# Nanobody variants against a bacterial YwbE family protein

Target, a bacterial YwbE family protein: MNGKNRKDIAAGLEVEIVLKQDQRTGKRTRGIVKDILTNSSTHPHGIKVRLTDGQVGRVQEIIRKGQ

Starting nanobody (VHH): EVQLVESGGGLVQAGGSLRLSCAASGFTVSDYQMDWYRQAPGKQRVVVASIAEVGTIAYSNSVKGRFTISRDNAKNTVYLQMNSLKPEDTAVYYCAADDLDSPKPSGPDYWGQGTQVTVSS

Computed backbone of the complex, before any changes:
């Protein structure tokens, strides 16, 4: 499931994000959503979030539990 | 002082084209994700086109194939070429700058004042 729709994202979900420093490589960082940092209902690059470890980036994939 | 100034809006017939410009000062456009938003009367402001600092481009489904975002780093300016315009494209169009590292919950760091686009049938 992609991360472009704000309605699909909530605190506690496990996601893969792209950090600013990783935009050129596309490296993804896995973590748990703490806060949603996008006001818009959608964003074509992905919804901006803060992870529980403090890292900030745009969601590229939502990881379902048991996946 | 940071400033984003949109221009190029106007009245155009359906099927026509417009080119919007967003001139930035006080920061370098290639250091920010640059977005075009639009707000139709009575509607929420929504993203239609985006160019990341590294140059990756993405569009909303409603404008894919009709709108093209571009960036001229020498002029510190972002553009939105709008082709095959429809009455549904009528809105105020805003340029916005978003630092990916910013933890602001309300969205972009900087906004322009907007430029009106009106598409008549």

Numbering is sequential along each chain, without an antibody scheme. Target residues are labelled "target"; all others belong to the binder.

At the starting site, CDR2 lies against target K20, Q23, R24, P44 and H45. Q33 and D35 of CDR1 hydrogen-bond to target H43. In CDR3, D98 forms salt bridges with target K48 and R58, and D99 with target K20.

All structures and binding outcomes here are computed rather than measured. Each variant is compared with the reference, the best design so far.

## A52L

A52 in CDR2 only grazes target H45. Does A52L improve predicted binding over the reference?

Result: Yes, predicted binding improves, and the edit is kept. L52 rests against target Q23 and H45, while Q33 and T56 lose contact with that histidine. The longer nonpolar side chain probably fills space that alanine leaves open.

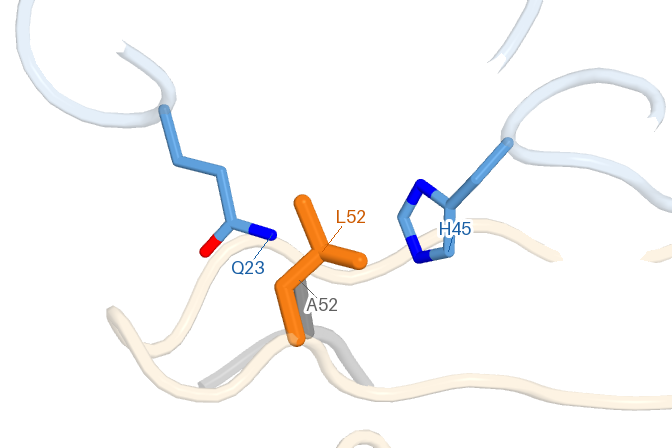
A52L beside target Q23 and H45, with the old side chain gray, the new one orange and target residues blue. The close-ups each come from a single predicted structure, whose polar contacts are dashed; some don't hold up in repeat predictions, and the text doesn't count them.

## I51H

I51 in CDR2 makes marginal contact with target H45. Does I51H reduce predicted affinity?

Result: Yes, predicted affinity decreases, so I51 stays. No reliable pose emerges. This position usually faces a nanobody's core, where a polar ring may fit poorly.

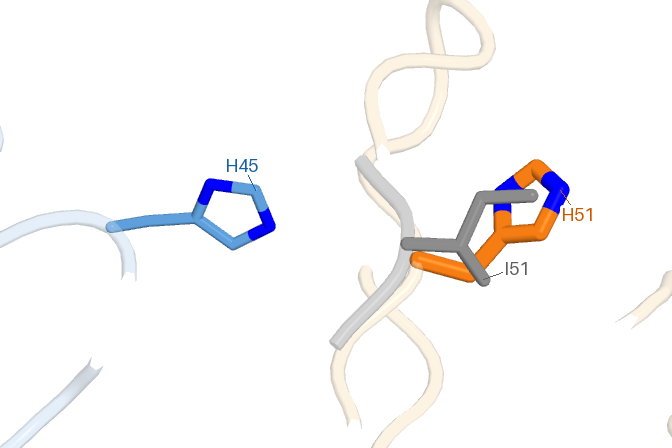
I51H beside target H45.

## S50A/K104R

S50 in CDR2 hydrogen-bonds to target H45 through both backbone and side chain, and K104 in CDR3 brushes target L37. Would S50A/K104R be preferred over the reference?

Result: No, the reference is predicted to bind better and stays. A50 keeps only the backbone bond, R104 remains peripheral, and T56 regains contact with target H45. Losing the hydroxyl may be the cost, but neither edit is tested alone.

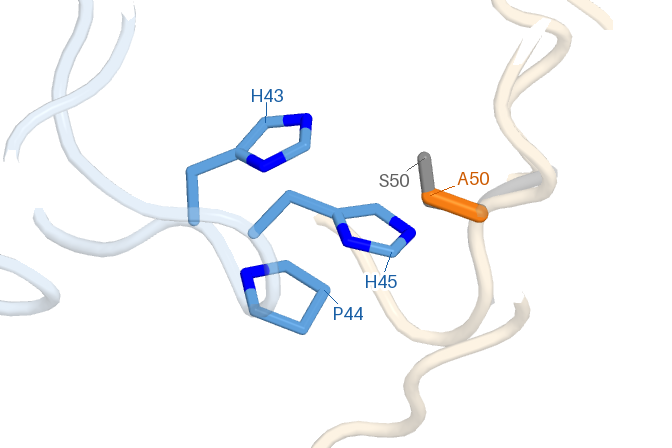
S50A beside target H43, P44 and H45.

## S102G

The backbone of S102 in CDR3 hydrogen-bonds to target K48. Is S102G beneficial, detrimental or neutral?

Result: Neutral in the prediction, so S102 stays. G102 makes no lasting target contact, but G107 gains a backbone hydrogen bond with target L37, which may compensate.

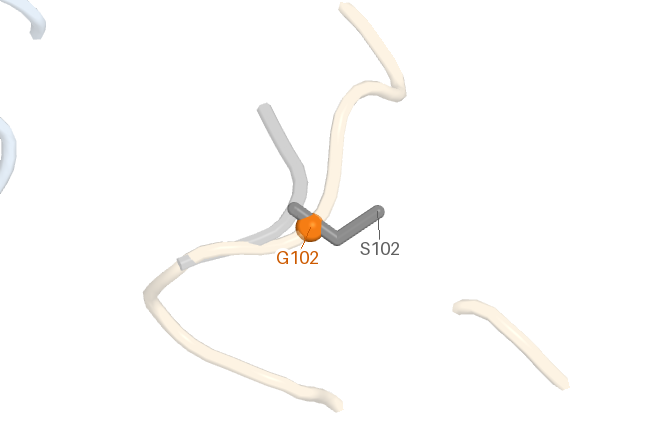
S102G, with no target residue near enough to draw.

## A58V

A58 in CDR2 sits against target P44 and H45. Does A58V bind better than the reference in the model?

Result: No, modelled binding declines sharply, and the edit is dropped. The variant has no dependable pose to inspect. A branched side chain may be too bulky for this spot.

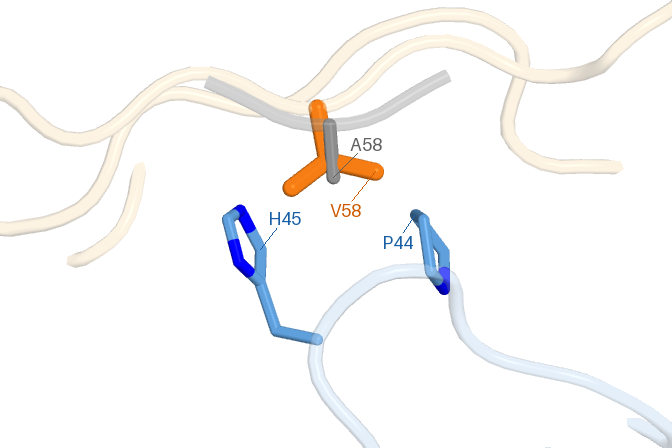
A58V beside target P44 and H45.

## D101W

D101 in CDR3 lies against target K20 and, in the reference, forms a salt bridge with it. Does D101W lower predicted affinity?

Result: Yes, predicted affinity falls steeply, so D101 stays. The complex cannot be modelled with confidence. Lost charge pairing and the bulk of tryptophan are both plausible causes.

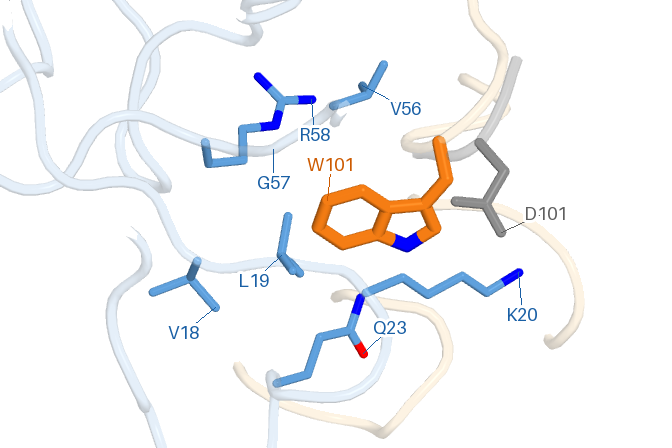
D101W with nearby target residues, including K20, Q23 and R58.

## Y59F/P103G

Y59 in CDR2 skims target P44, and P103 in CDR3 lightly touches target L37 and R50. Would Y59F/P103G be favored for engaging the target?

Result: No; neither design is predicted to bind better, and the reference stands. F59 still skims target P44. The backbones of G103 and S106 gain hydrogen bonds to target R50 and N39, respectively, while L100 loses its packing against target R58. These changes may cancel out.

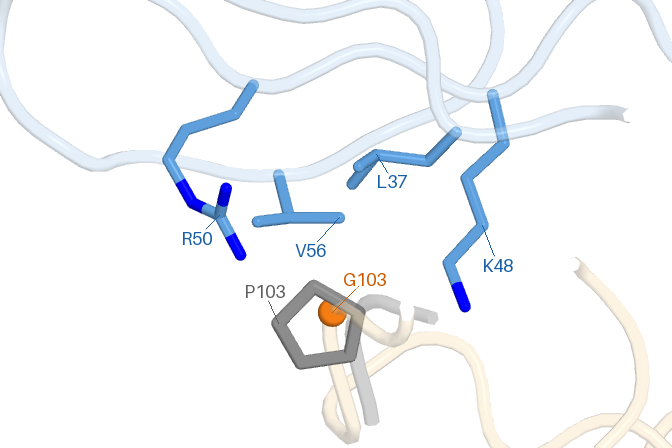
P103G beside target L37, K48, R50 and V56.

## I57P/S106G

I57 in CDR2 scarcely reaches target H45, and S106 in CDR3 grazes target N39. Which label fits I57P/S106G: beneficial, detrimental or neutral?

Result: Beneficial in the model, and both edits are kept. P57 remains marginal, while the G106 backbone hydrogen-bonds to target N39. The backbones of D31, V54 and T56 gain bonds to target K20, Q23 and H45, respectively, though S50 loses its side-chain bond. Proline restricts a backbone and glycine frees it, so the loops may settle differently, but neither edit can be credited alone.

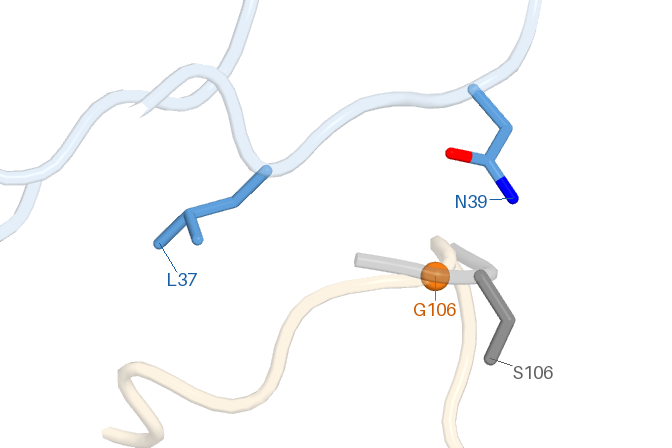
S106G beside target L37 and N39.

## V29F/E53Y

V29 in CDR1 has no stable target contact. E53 in CDR2 lies against target K20, forms a salt bridge with it and hydrogen-bonds to target Q23. Does V29F/E53Y improve computed binding?

Result: Yes, computed binding improves, and both edits carry forward. Y53 rests on target K20 and Q23 and hydrogen-bonds to that lysine's backbone, while V54 loses its backbone bond. The ring's broad surface may outweigh the lost salt bridge, although F29, still away from the target, could contribute indirectly.

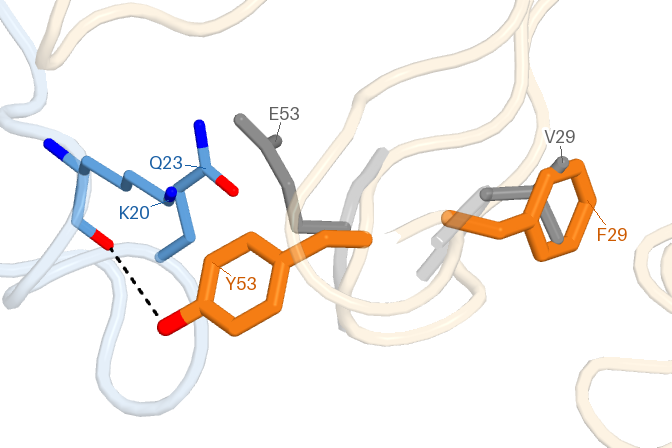
E53Y and V29F, shown with target K20 and Q23.

## I51R

I51 in CDR2 still only brushes target H45. Does I51R reduce expected affinity?

Result: Yes, expected affinity drops greatly, and I51 stays. R51 touches the target just as lightly, so the contacts do not explain the loss. Together with I51H, this suggests the fold needs a nonpolar residue here.

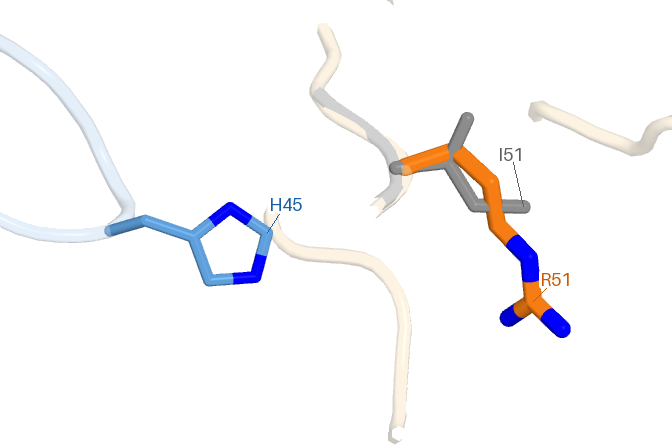
I51R beside target H45.

## V54N

V54 in CDR2 leans on the helical target residues Q23 and R24. Would V54N be preferred over the reference?

Result: No, the reference is predicted to bind far better and stays. N54 hardly reaches either residue, and new packing by L100 and P103 does not compensate. Polar asparagine probably cannot replace valine's fit against the carbon portions of these side chains.

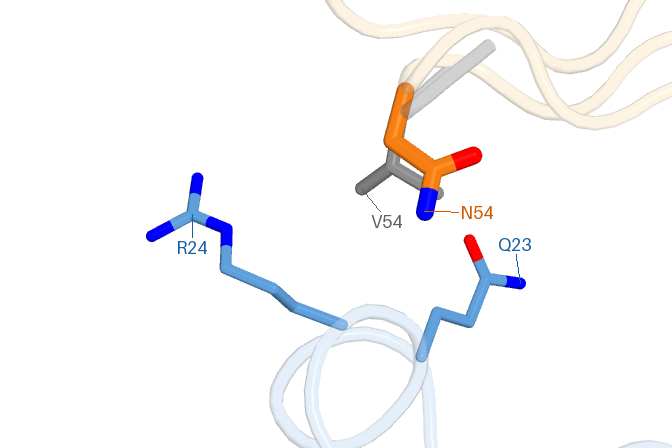
V54N beside target Q23 and R24.

## L52Y/A58Q

In CDR2, L52 contacts target Q23 and H45, and A58 contacts target P44 and H45. Is L52Y/A58Q beneficial, detrimental or neutral?

Result: Strongly detrimental in the prediction, so both edits are dropped. The new residues keep the same partners, so the contacts offer little explanation. Crowding around target H45 would agree with A58V, but either edit could be responsible.

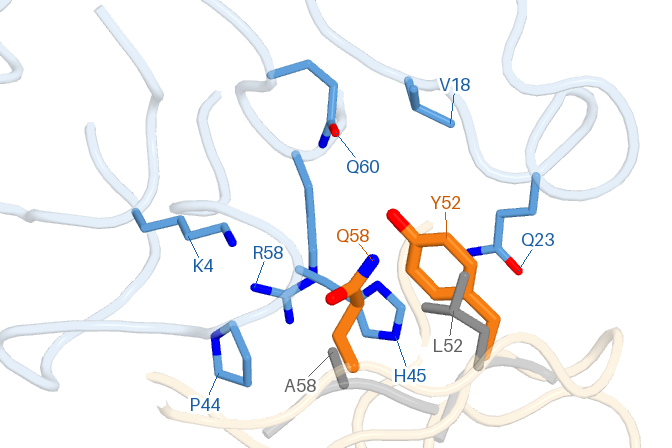
L52Y/A58Q with nearby target residues, including Q23, P44 and H45.

## V54H

V54 in CDR2 nestles against target Q23 and R24. Does V54H improve modelled binding?

Result: No, modelled binding declines sharply, and V54 stays. H54 keeps both partners and P105 gains contact with target L37, so lost contacts are not the explanation. As with V54N, the site seems to favor a compact nonpolar side chain.

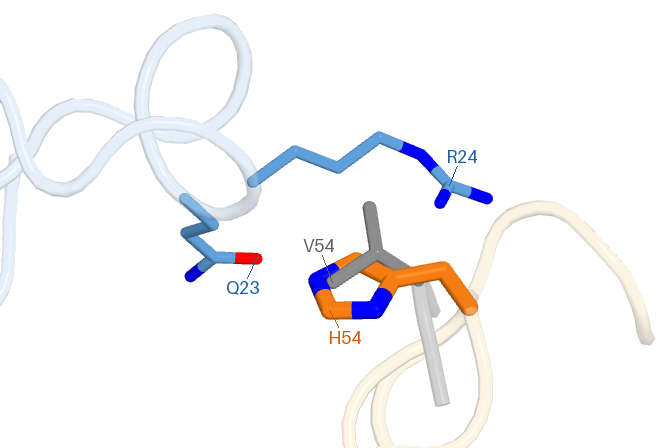
V54H beside target Q23 and R24.

## T56I/G107S

T56 in CDR2 rests on target H45 and bonds to it through its backbone. G107 in CDR3 shares a backbone-to-backbone hydrogen bond with target L37. Does T56I/G107S reduce predicted affinity?

Result: No, predicted affinity seems steady, and the reference stands. I56 loses the packing but keeps the bond, while S107 bonds to the backbones of target L37 and N39. These positions may tolerate the edits because their bonds use the main chain.

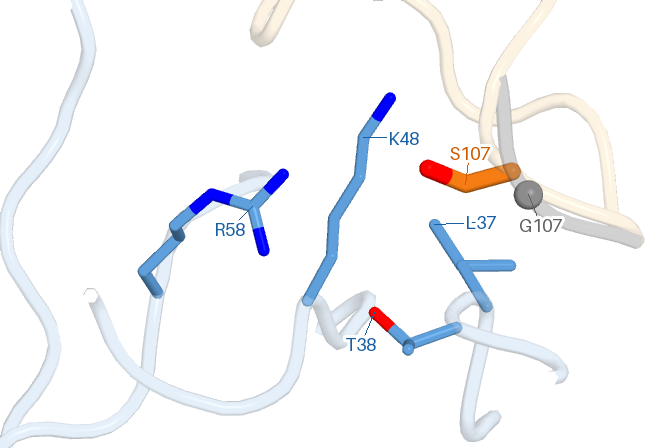
G107S beside target L37, T38, K48 and R58.

## G106L

In the current reference, G106 in CDR3 only skims target L37 and N39. Would G106L be favored for engaging the target?

Result: Yes, it is predicted to bind better and is kept. L106 lies against both residues. Leucine probably supplies nonpolar surface, particularly toward target L37, that glycine and the original serine lack.

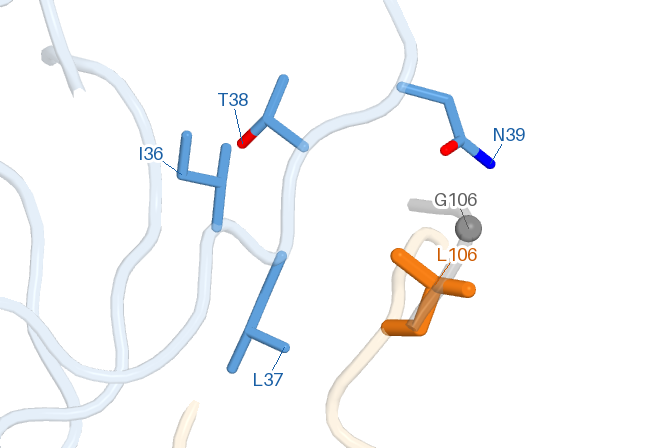
G106L beside target I36, L37, T38 and N39, with the old binder laid onto the new pose.

## P105R

P105 in CDR3 makes slight contact with target L37 and R50. Which label fits P105R: beneficial, detrimental or neutral?

Result: Neutral in the model, so P105 stays. R105 only brushes target L37, K48 and R50, while the G107 backbone gains a bond to target K48. The side chain is probably too peripheral to matter much.

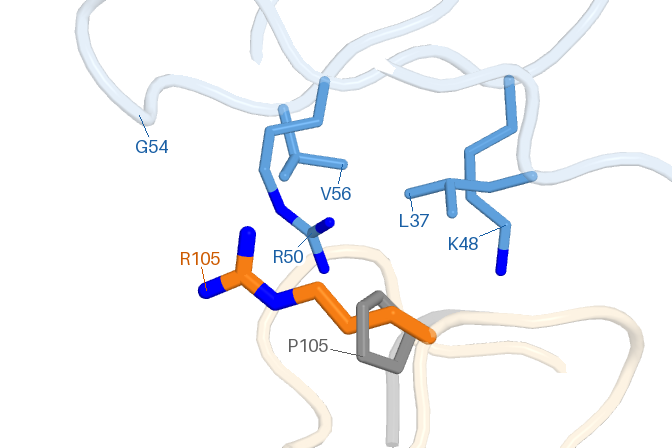
P105R with nearby target residues, including L37, K48 and R50.

## The final design

The best design in the series: EVQLVESGGGLVQAGGSLRLSCAASGFTFSDYQMDWYRQAPGKQRVVVASILYVGTPAYSNSVKGRFTISRDNAKNTVYLQMNSLKPEDTAVYYCAADDLDSPKPLGPDYWGQGTQVTVSS

It carries V29F/A52L/E53Y/I57P/S106L and is predicted to bind far better than the start, with a confidently modelled interface.

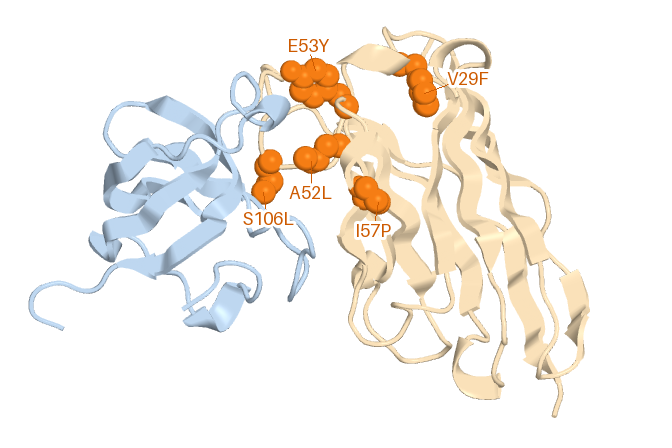
The final complex, with the target pale blue, the binder pale orange and side chains that differ from the start as orange spheres.

## What this target wants from a binder

The predictions favor acidic CDR3 residues facing the target's positive charges: D98 at target K48 and R58, and D99 at target K20, with L100 packed alongside. Polar Q33 and D35 bond to target H43, while the backbones of S50 and T56 hold target H45.

Around these contacts, they favor well-sized packing residues: leucine at 52 against target Q23 and H45, leucine at 106 against target L37 and N39, compact valine at 54 and small alanine at 58. Tyrosine at 53 appears to suit target K20 and Q23, though it is tested only alongside F29.

The predictions argue against polar or charged replacements for I51, polar residues at 54, added bulk at 58, and trading the acidic D101 for tryptophan.